Client: Which surface of the target does this minibinder cover?

Consultant: The target is a bacterial DUF779 domain-containing protein. The binder covers a glycine-rich loop, nearby strands, and a hydrophobic patch on the target's C-terminal helix and tail. Every structure and outcome here is computed, with no binding measurements involved.

Client: The target sequence is: MPANAGFVIEVDAAATAWLDTHKSQGPHVIRYDVHRCCGGGKICDVHVLEGARREEISNYVPAVLPDGTKIAIDPRAAARLPSRFRLTVRGLGRFKHLDLDLTGEQWGALLYD

The starting binder is: DLLIKLFKKMKRILRRLRRRSRRLFRRVKYFFLSFVQRYLRRMRRRVRRSGGKDKKLKKKLLQYQEEYIDFYHFAKTMQ

Modelled complex:
């Protein structure tokens, strides 16, 4: 299948700078995790990560960043993400990481719809 | 506002728990997020039922969603 499943992914200045200084050895990944808690709730987590194992992402949805860098998206996240979204950097200092720059409504659709 | 104050208080509690026990930090974090998520789901249903005509409720929902997302990112950074 083609390397892009129809997403338009933007990067802001912070994400561009982060990518320029953090050359990854593996694909960037948007991972979707579900945790079950006492009291019957579920919590969905979304992370932008590097270096996932190949067997863990074999069914992931392929996409590309503006500079051609490949990214793989968990199908559960892909089903809930807008077709156009932006990456940014969150965190401080050595704990900086790529993350999604979504509206509150879009985060809601991703995390608890 | 009670929920807004609760978000602030939970940030303080989690900062203390992070230093003491990562296991307890995670359990408290997930329990709180689950509670708020259930509350937000209820609010979304009420806003939908009003057809968007209850502007105060919709504005409050948007406010609480922003606080939840802010808290979610805070907890992710603290991990």
């Amino acid at each position: 299948m083609p390397a892009n499943a129809g997403f338009v992914i933007e990067v802001d200045a912070a994400a561009t700078a982060w990518l320029d200084t953090h050359k990854s050895q593996g694909p960037h990944v948007i991972r979707y995790d579900v945790h079950r808690c006492c009291g019957g709730g579920k919590i969905c987590d979304v992370h932008v990560l590097e270096g996932a194992r190949r067997e863990e992402i074999s069914n992931y949805v392929p996409a590309v960043l503006p500079d051609g860098t490949k990214i793989a998206i968990d199908p559960r996240a892909a089903a809930r993400l807008p077709s156009r979204f932006r990456l940014t950097v969150r965190g401080l200092g050595r704990f900086k990481h790529l993350d999604l720059d979504l509206t509150g409504e879009q985060w809601g659709a991703l995390l608890y719809d | 506002d009670l929920l807004i104050k609760l978000f602030k208080k939970m940030k303080r509690i989690l900062r203390r728990l992070r230093r003491r026990s990562r296991r307890l930090f995670r359990r408290v974090k997930y329990f709180f997020l689950s509670f708020v998520q259930r509350y937000l789901r209820r609010m979304r249903r009420r806003v939908r039922r009003s057809g968007g005509k209850d502007k105060k409720l919709k504005k409050k929902l948007l406010q609480y969603q922003e606080e939840y997302i802010d808290f979610y990112h805070f907890a992710k950074t603290m991990q």

What does Glu66 to Asp, in the binder's third helix, do?

Consultant: It is predicted to be neutral, so the starting design remains the current lead. Both acids only graze target Gly104. Binder Arg44 and Gln65 lose their polar links to target Glu105, at no apparent cost.

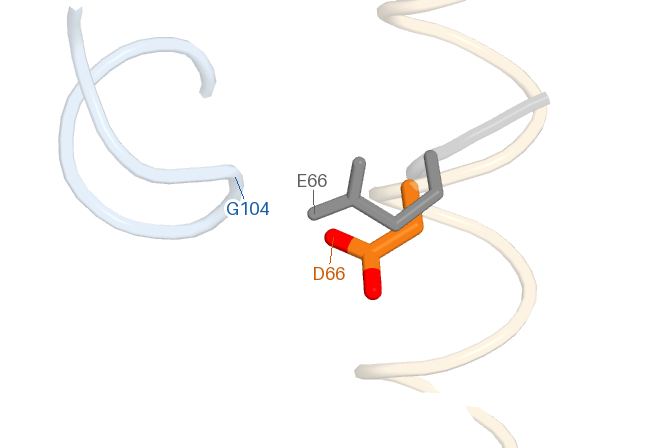
Glu66 to Asp near target Gly104, with the old side chain gray, the new one orange and the target blue. Here and below, any dashes link polar atoms that lie close in one sampled model; the discussion ignores those that don't recur across predictions.

Client: And Ile69 to Gln, one turn along?

Consultant: Predicted affinity is about the same, and Ile stays. Glutamine still rests against target Trp107 and adds a hydrogen bond to the target's Leu102 backbone. An uncharged polar side chain seems acceptable here.

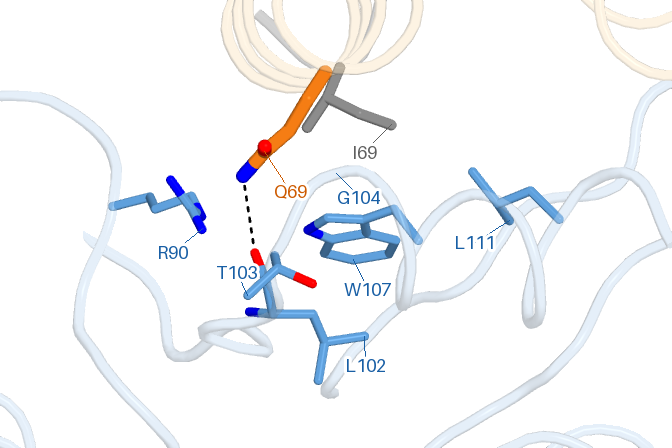
Ile69 to Gln beside target Leu102 and Trp107.

Client: What about His73 to Tyr, in the same helix?

Consultant: This candidate is a poorer predicted binder and is dropped. Histidine hydrogen-bonds to target Arg90 and lies against both Arg90 and Trp107. Tyrosine may be too large for that space, though the candidate has no reliable modelled placement to confirm it.

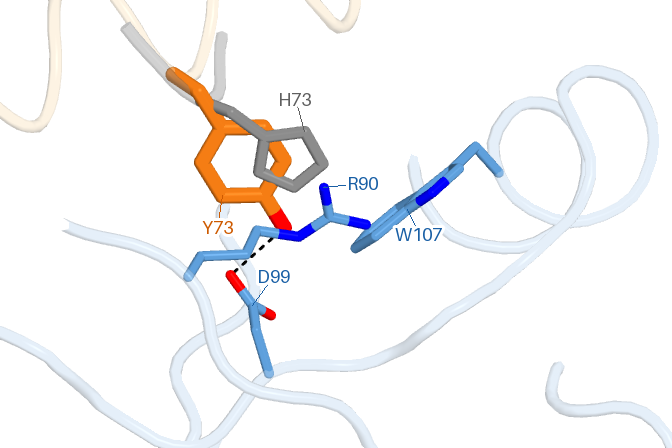
His73 to Tyr near target Arg90, Asp99 and Trp107.

Client: Moving to the second helix, how does Phe31 to Lys fare?

Consultant: The predicted effect is neutral, and the current lead stands. Neither side chain makes a lasting contact with the target.

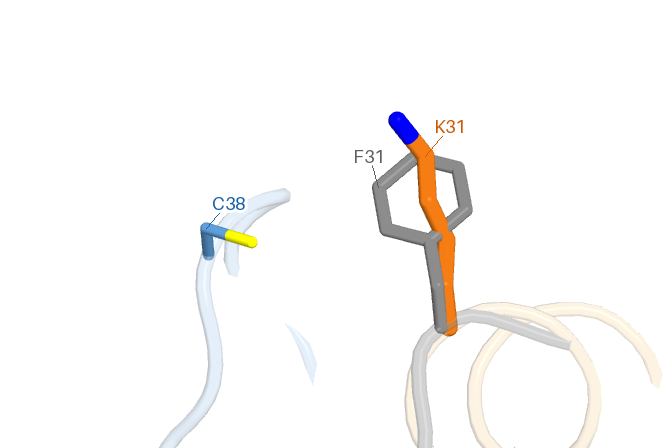
Phe31 to Lys near target Cys38.

Client: Suppose Leu40 to Gly in the second helix comes with Tyr68 to Phe in the third?

Consultant: Together they leave predicted affinity about level, and neither is kept. Glycine gives up most of leucine's contact with target Tyr112, while phenylalanine keeps its ring against Tyr112 and also reaches target Leu111. The binder's hydroxyl looks dispensable, although the replacements could be offsetting each other.

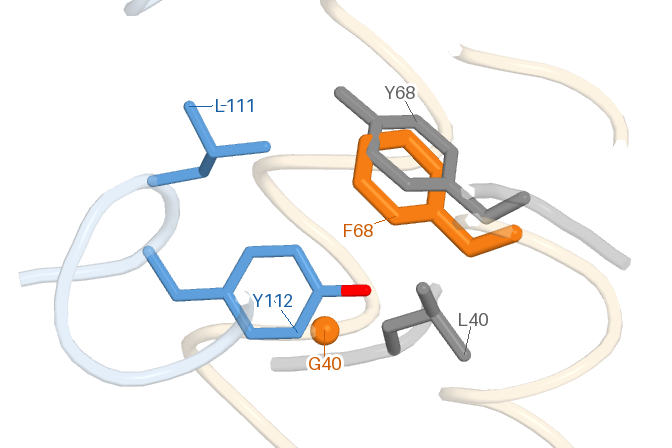
Leu40 to Gly and Tyr68 to Phe beside target Leu111 and Tyr112.

Client: And Arg38 to Gln with Leu62 to Asn, again one in each helix?

Consultant: The pair is predicted to be neutral and is set aside. Arg38 only brushes the target's loop at Gly39 to Gly41, and Leu62 leans on target Glu105. Neither new residue holds a steady contact, suggesting that the old ones contribute little.

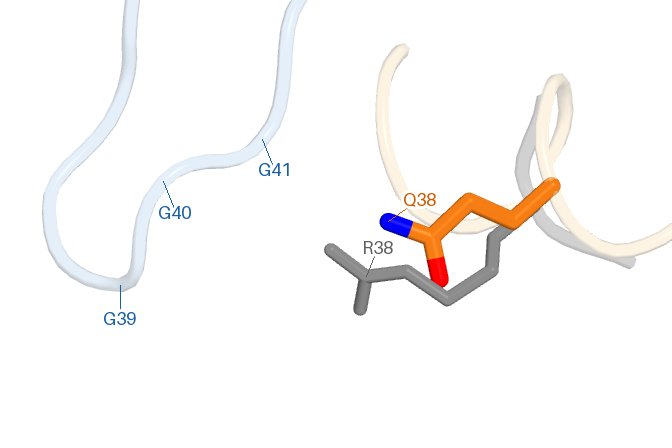
Arg38 to Gln near target Gly39, Gly40 and Gly41.

Client: What happens with Ser34 to Phe, in the second helix?

Consultant: Predicted affinity hardly moves, so Ser stays. Serine sits against target Gly41 and Ile43, and the ring extends that contact to target Cys37 and Cys38. Touching more of the target brings no evident benefit here.

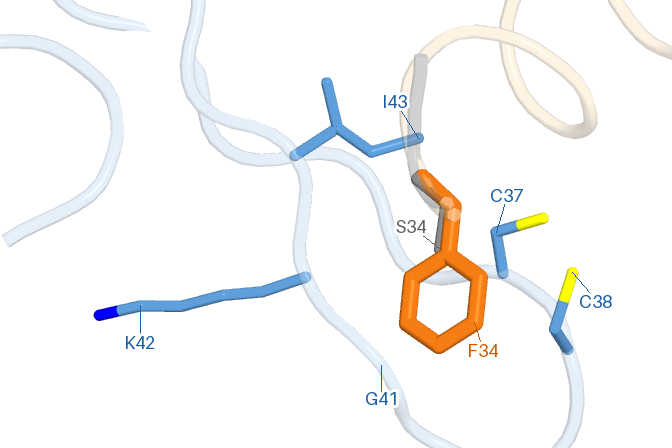
Ser34 to Phe beside target Cys37, Cys38, Gly41 and Ile43.

Client: How about Tyr72 to Ile, in the third helix?

Consultant: Predicted affinity decreases, and Tyr is retained. It nestles against target Asp45, Trp107 and Leu111 and hydrogen-bonds to the target's Val46 backbone. The candidate cannot be placed with confidence, plausibly because isoleucine lacks both the reach and the hydroxyl.

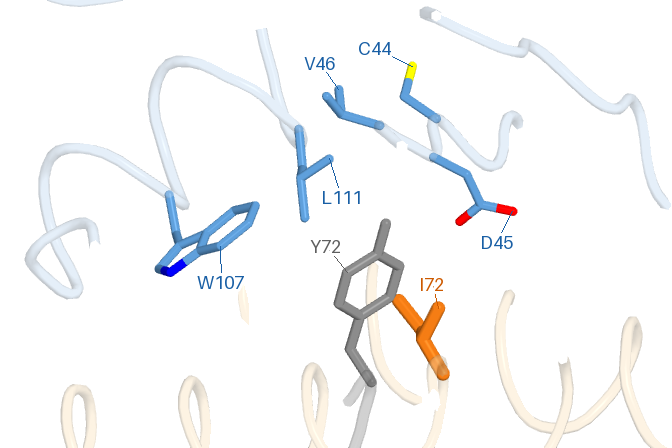
Tyr72 to Ile near target Asp45, Val46, Trp107 and Leu111.

Client: And Leu33 to Gln, in the second helix?

Consultant: The predicted effect is positive, and this candidate becomes the current lead. Both side chains lie against target Ile43, so the local contact does not explain the gain. Elsewhere, binder Arg44 now meets target Gly108, and binder Glu66 hydrogen-bonds to the target's Gly104 backbone, perhaps reflecting a small shift in seating.

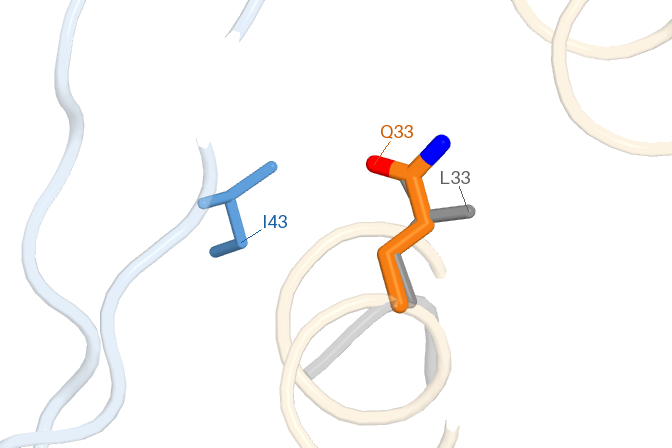
Leu33 to Gln beside target Ile43.

Client: With Gln33 in place, what does Ile69 to Asp do?

Consultant: It is predicted to be strongly deleterious and is discarded. Isoleucine covers target Trp107, whereas the aspartate candidate has no dependable bound arrangement. Since glutamine is tolerated, the likely problem is burying a charge against a hydrophobic surface.

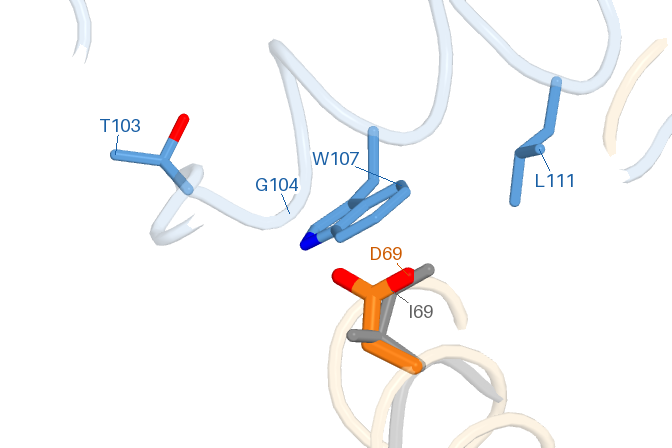
Ile69 to Asp, laid onto the earlier design's pose, near target Gly104, Trp107 and Leu111.

Client: And Ile69 to Phe?

Consultant: The predicted effect is negative, so Ile stays. The ring contacts target Gly104, Gly108, Leu111 and Tyr112 as well as Trp107. However, binder Ser34 leaves target Ile43, binder Arg41 loses its hydrogen bond to the target's Tyr112 backbone, and binder Arg44 loses its salt bridge to target Glu105. The added bulk may unseat the second helix.

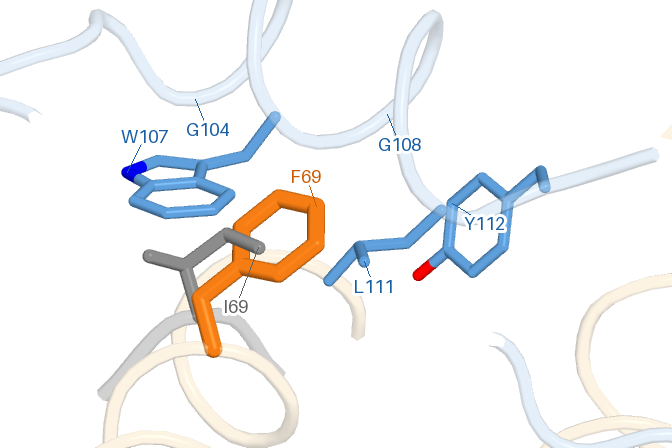
Ile69 to Phe among target Gly104, Trp107, Gly108, Leu111 and Tyr112.

Client: What about Arg44 to Asn, in the second helix?

Consultant: That gives a poorer predicted binder, which is not kept. Arginine forms salt bridges with target Glu105 and Asp113 and lies along Gly108 and Tyr112. Asparagine offers just a hydrogen bond to Asp113, and binder Gln65 loses its bond to Glu105. Both reach and charge may matter.

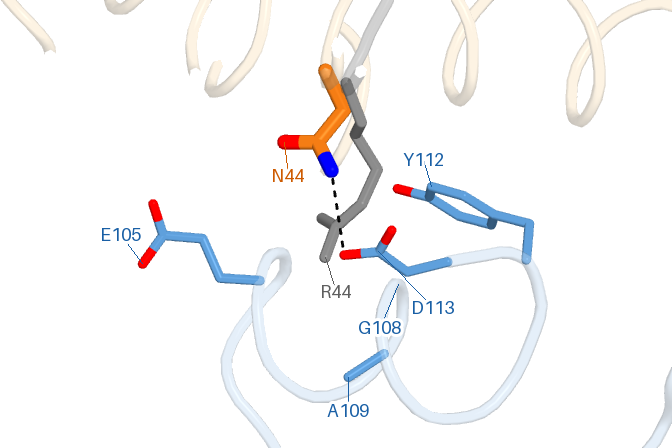
Arg44 to Asn near target Glu105, Gly108, Tyr112 and Asp113.

Client: How does Phe31 to Arg compare?

Consultant: Predicted affinity increases greatly, making this the current lead. Phenylalanine only skims target Cys37 and arginine has no stable partner, so direct contact cannot explain it. Elsewhere, binder Tyr30 gains a hydrogen bond to target His35, binder Gln37 one to the target's Leu111 backbone, and binder Arg41 a salt bridge to target Asp113. Yet the contacts lost with Phe69 are lost here too, so those losses alone need not be harmful. With Lys31 neutral in the starting design, charge alone is a doubtful explanation.

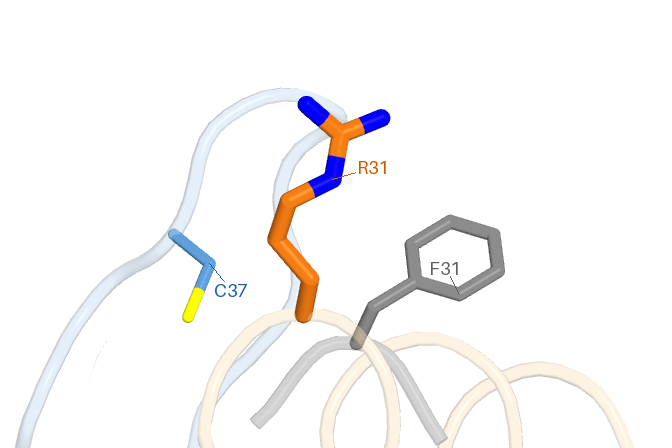
Phe31 to Arg near target Cys37.

Client: What if Arg38 to Trp comes with Thr77 to Ser, near the binder's C-terminus?

Consultant: The pair is predicted to be beneficial, and both join the current lead. Tryptophan settles on target Gly40, where arginine only brushes the loop. Threonine rests on target Gly91, while serine merely grazes that area. Binder Ser34 gains a backbone-to-backbone hydrogen bond with target Gly41, and binder Gln37 now touches Gly41 and bonds to the target's Lys42 backbone. A flat ring suits exposed glycine backbone, but neither replacement can be credited alone.

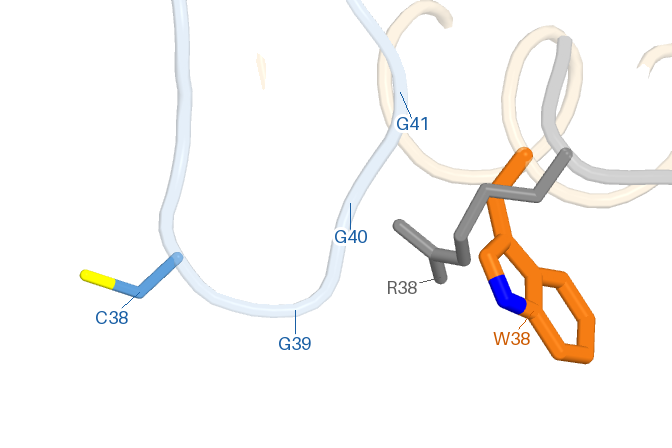
Arg38 to Trp beside target Cys38, Gly39, Gly40 and Gly41.

Client: And Tyr68 to Glu?

Consultant: Predicted affinity decreases sharply, and Tyr stays. Its ring lies against target Tyr112, while the glutamate candidate's position is uncertain. Given the tolerance for phenylalanine in the earlier pair, this site seems to prefer a ring to a charge.

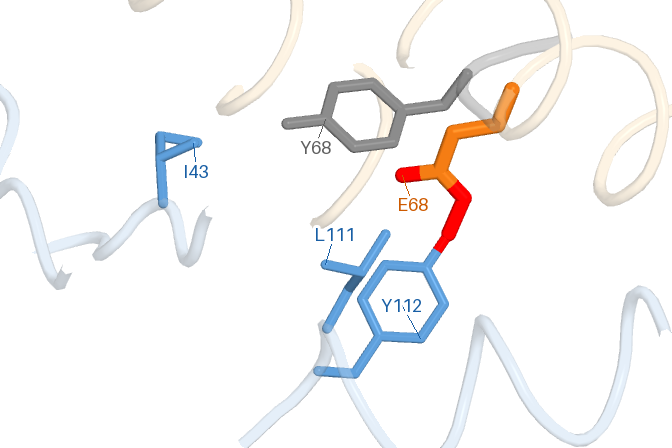
Tyr68 to Glu near target Ile43, Leu111 and Tyr112.

Client: What does Tyr72 to His do?

Consultant: It is predicted to be deleterious and is not adopted. Histidine keeps contact with target Leu111 but loses Asp45, Trp107 and the Val46 backbone bond. Binder His73 also loses a hydrogen bond to Trp107. As with isoleucine, a shorter side chain apparently cannot span this site.

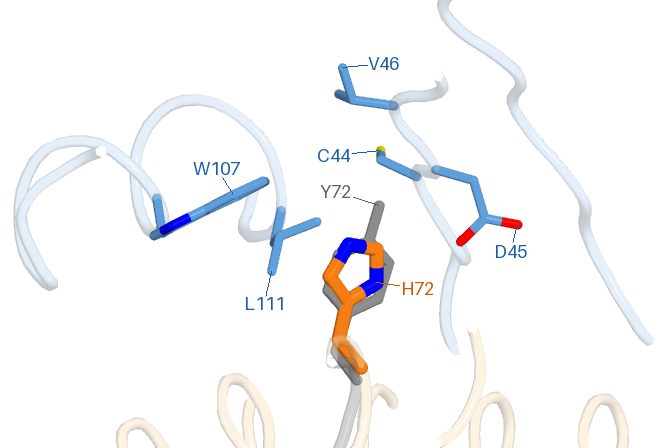
Tyr72 to His near target Asp45, Val46, Trp107 and Leu111.

Client: How about Ser34 to Tyr?

Consultant: This is a far poorer predicted binder, so the current lead holds. Serine now fits against target Gly40 and Ile43 and hydrogen-bonds to the Gly41 backbone. Tyrosine touches target Cys37, Gly41 and Ile43 without that bonding, and binder Gln37 loses its bonds to the target's Lys42 and Leu111 backbones. Phenylalanine is neutral in the starting design, which lacks these loop bonds, so bulk probably becomes costly once the loop is closely engaged.

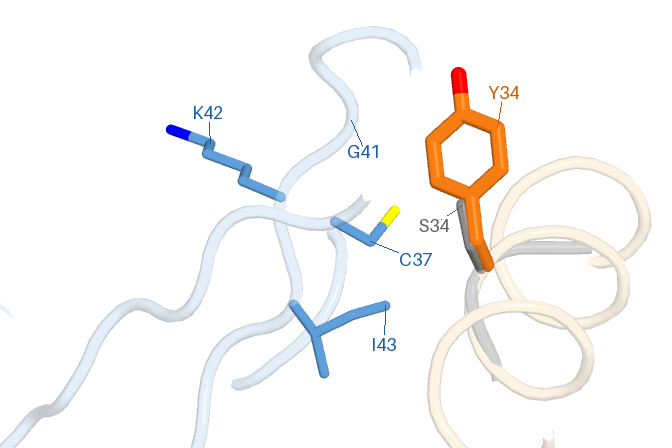
Ser34 to Tyr, with the old binder laid onto the new pose, near target Cys37, Gly41 and Ile43.

Client: And Gln37 to Asp, one turn along?

Consultant: The predicted effect is strongly negative, and Gln stays. Glutamine links the target's Lys42 and Leu111 backbones while touching Gly41 and Tyr112. Aspartate reaches only Lys42, and seems too short to bridge loop and helix. Binder Ser34 also loses its bonds to target Gly41, and binder Arg41 ends up near the like charge of target Lys42.

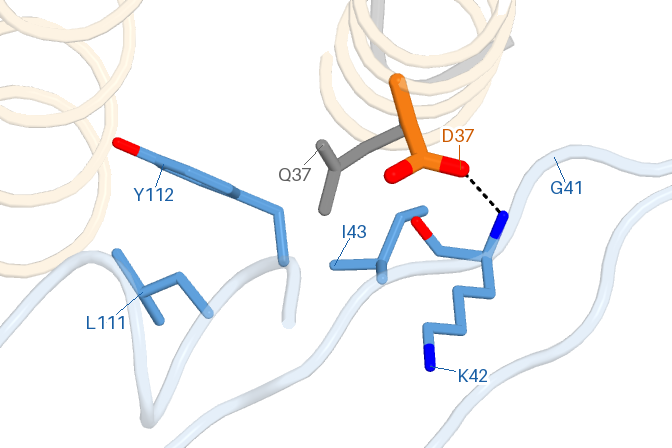
Gln37 to Asp near target Gly41, Lys42, Leu111 and Tyr112.

Client: Which candidate is best overall?

Consultant: The one carrying Phe31 to Arg, Leu33 to Gln, Arg38 to Trp and Thr77 to Ser. It is a far better predicted binder than the start, with a confidently modelled interface.

Its sequence is: DLLIKLFKKMKRILRRLRRRSRRLFRRVKYRFQSFVQWYLRRMRRRVRRSGGKDKKLKKKLLQYQEEYIDFYHFAKSMQ

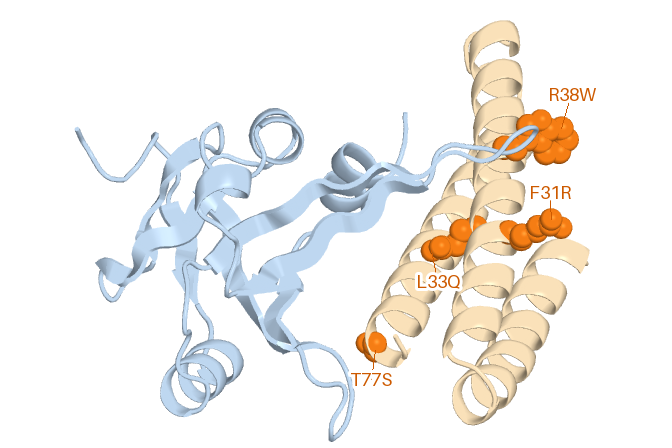
The whole final complex, with the target pale blue, the binder pale orange and side chains that differ from the start as orange spheres.

Client: So what does this target want from a binder?

Consultant: On the binder's third helix, the predictions favor a close fit around target Trp107, Leu111 and Tyr112: an aromatic ring at 68, a medium-sized uncharged residue at 69, tyrosine at 72 to reach the target's Val46 backbone, and histidine at 73 beside target Arg90.

On the second helix, they favor a small serine at 34 against the glycine-rich loop, glutamine at 37 to bridge that loop and the target's helix, and a long arginine at 44 along target Tyr112. They also favor binder Arg31 and Gln33, for less clear reasons, and Trp38 with Ser77 as a pair.

They argue against acids at binder positions 37, 68 and 69, shorter side chains at 44 and 72, and extra bulk at 69, at 73 or, once the loop is engaged, at 34.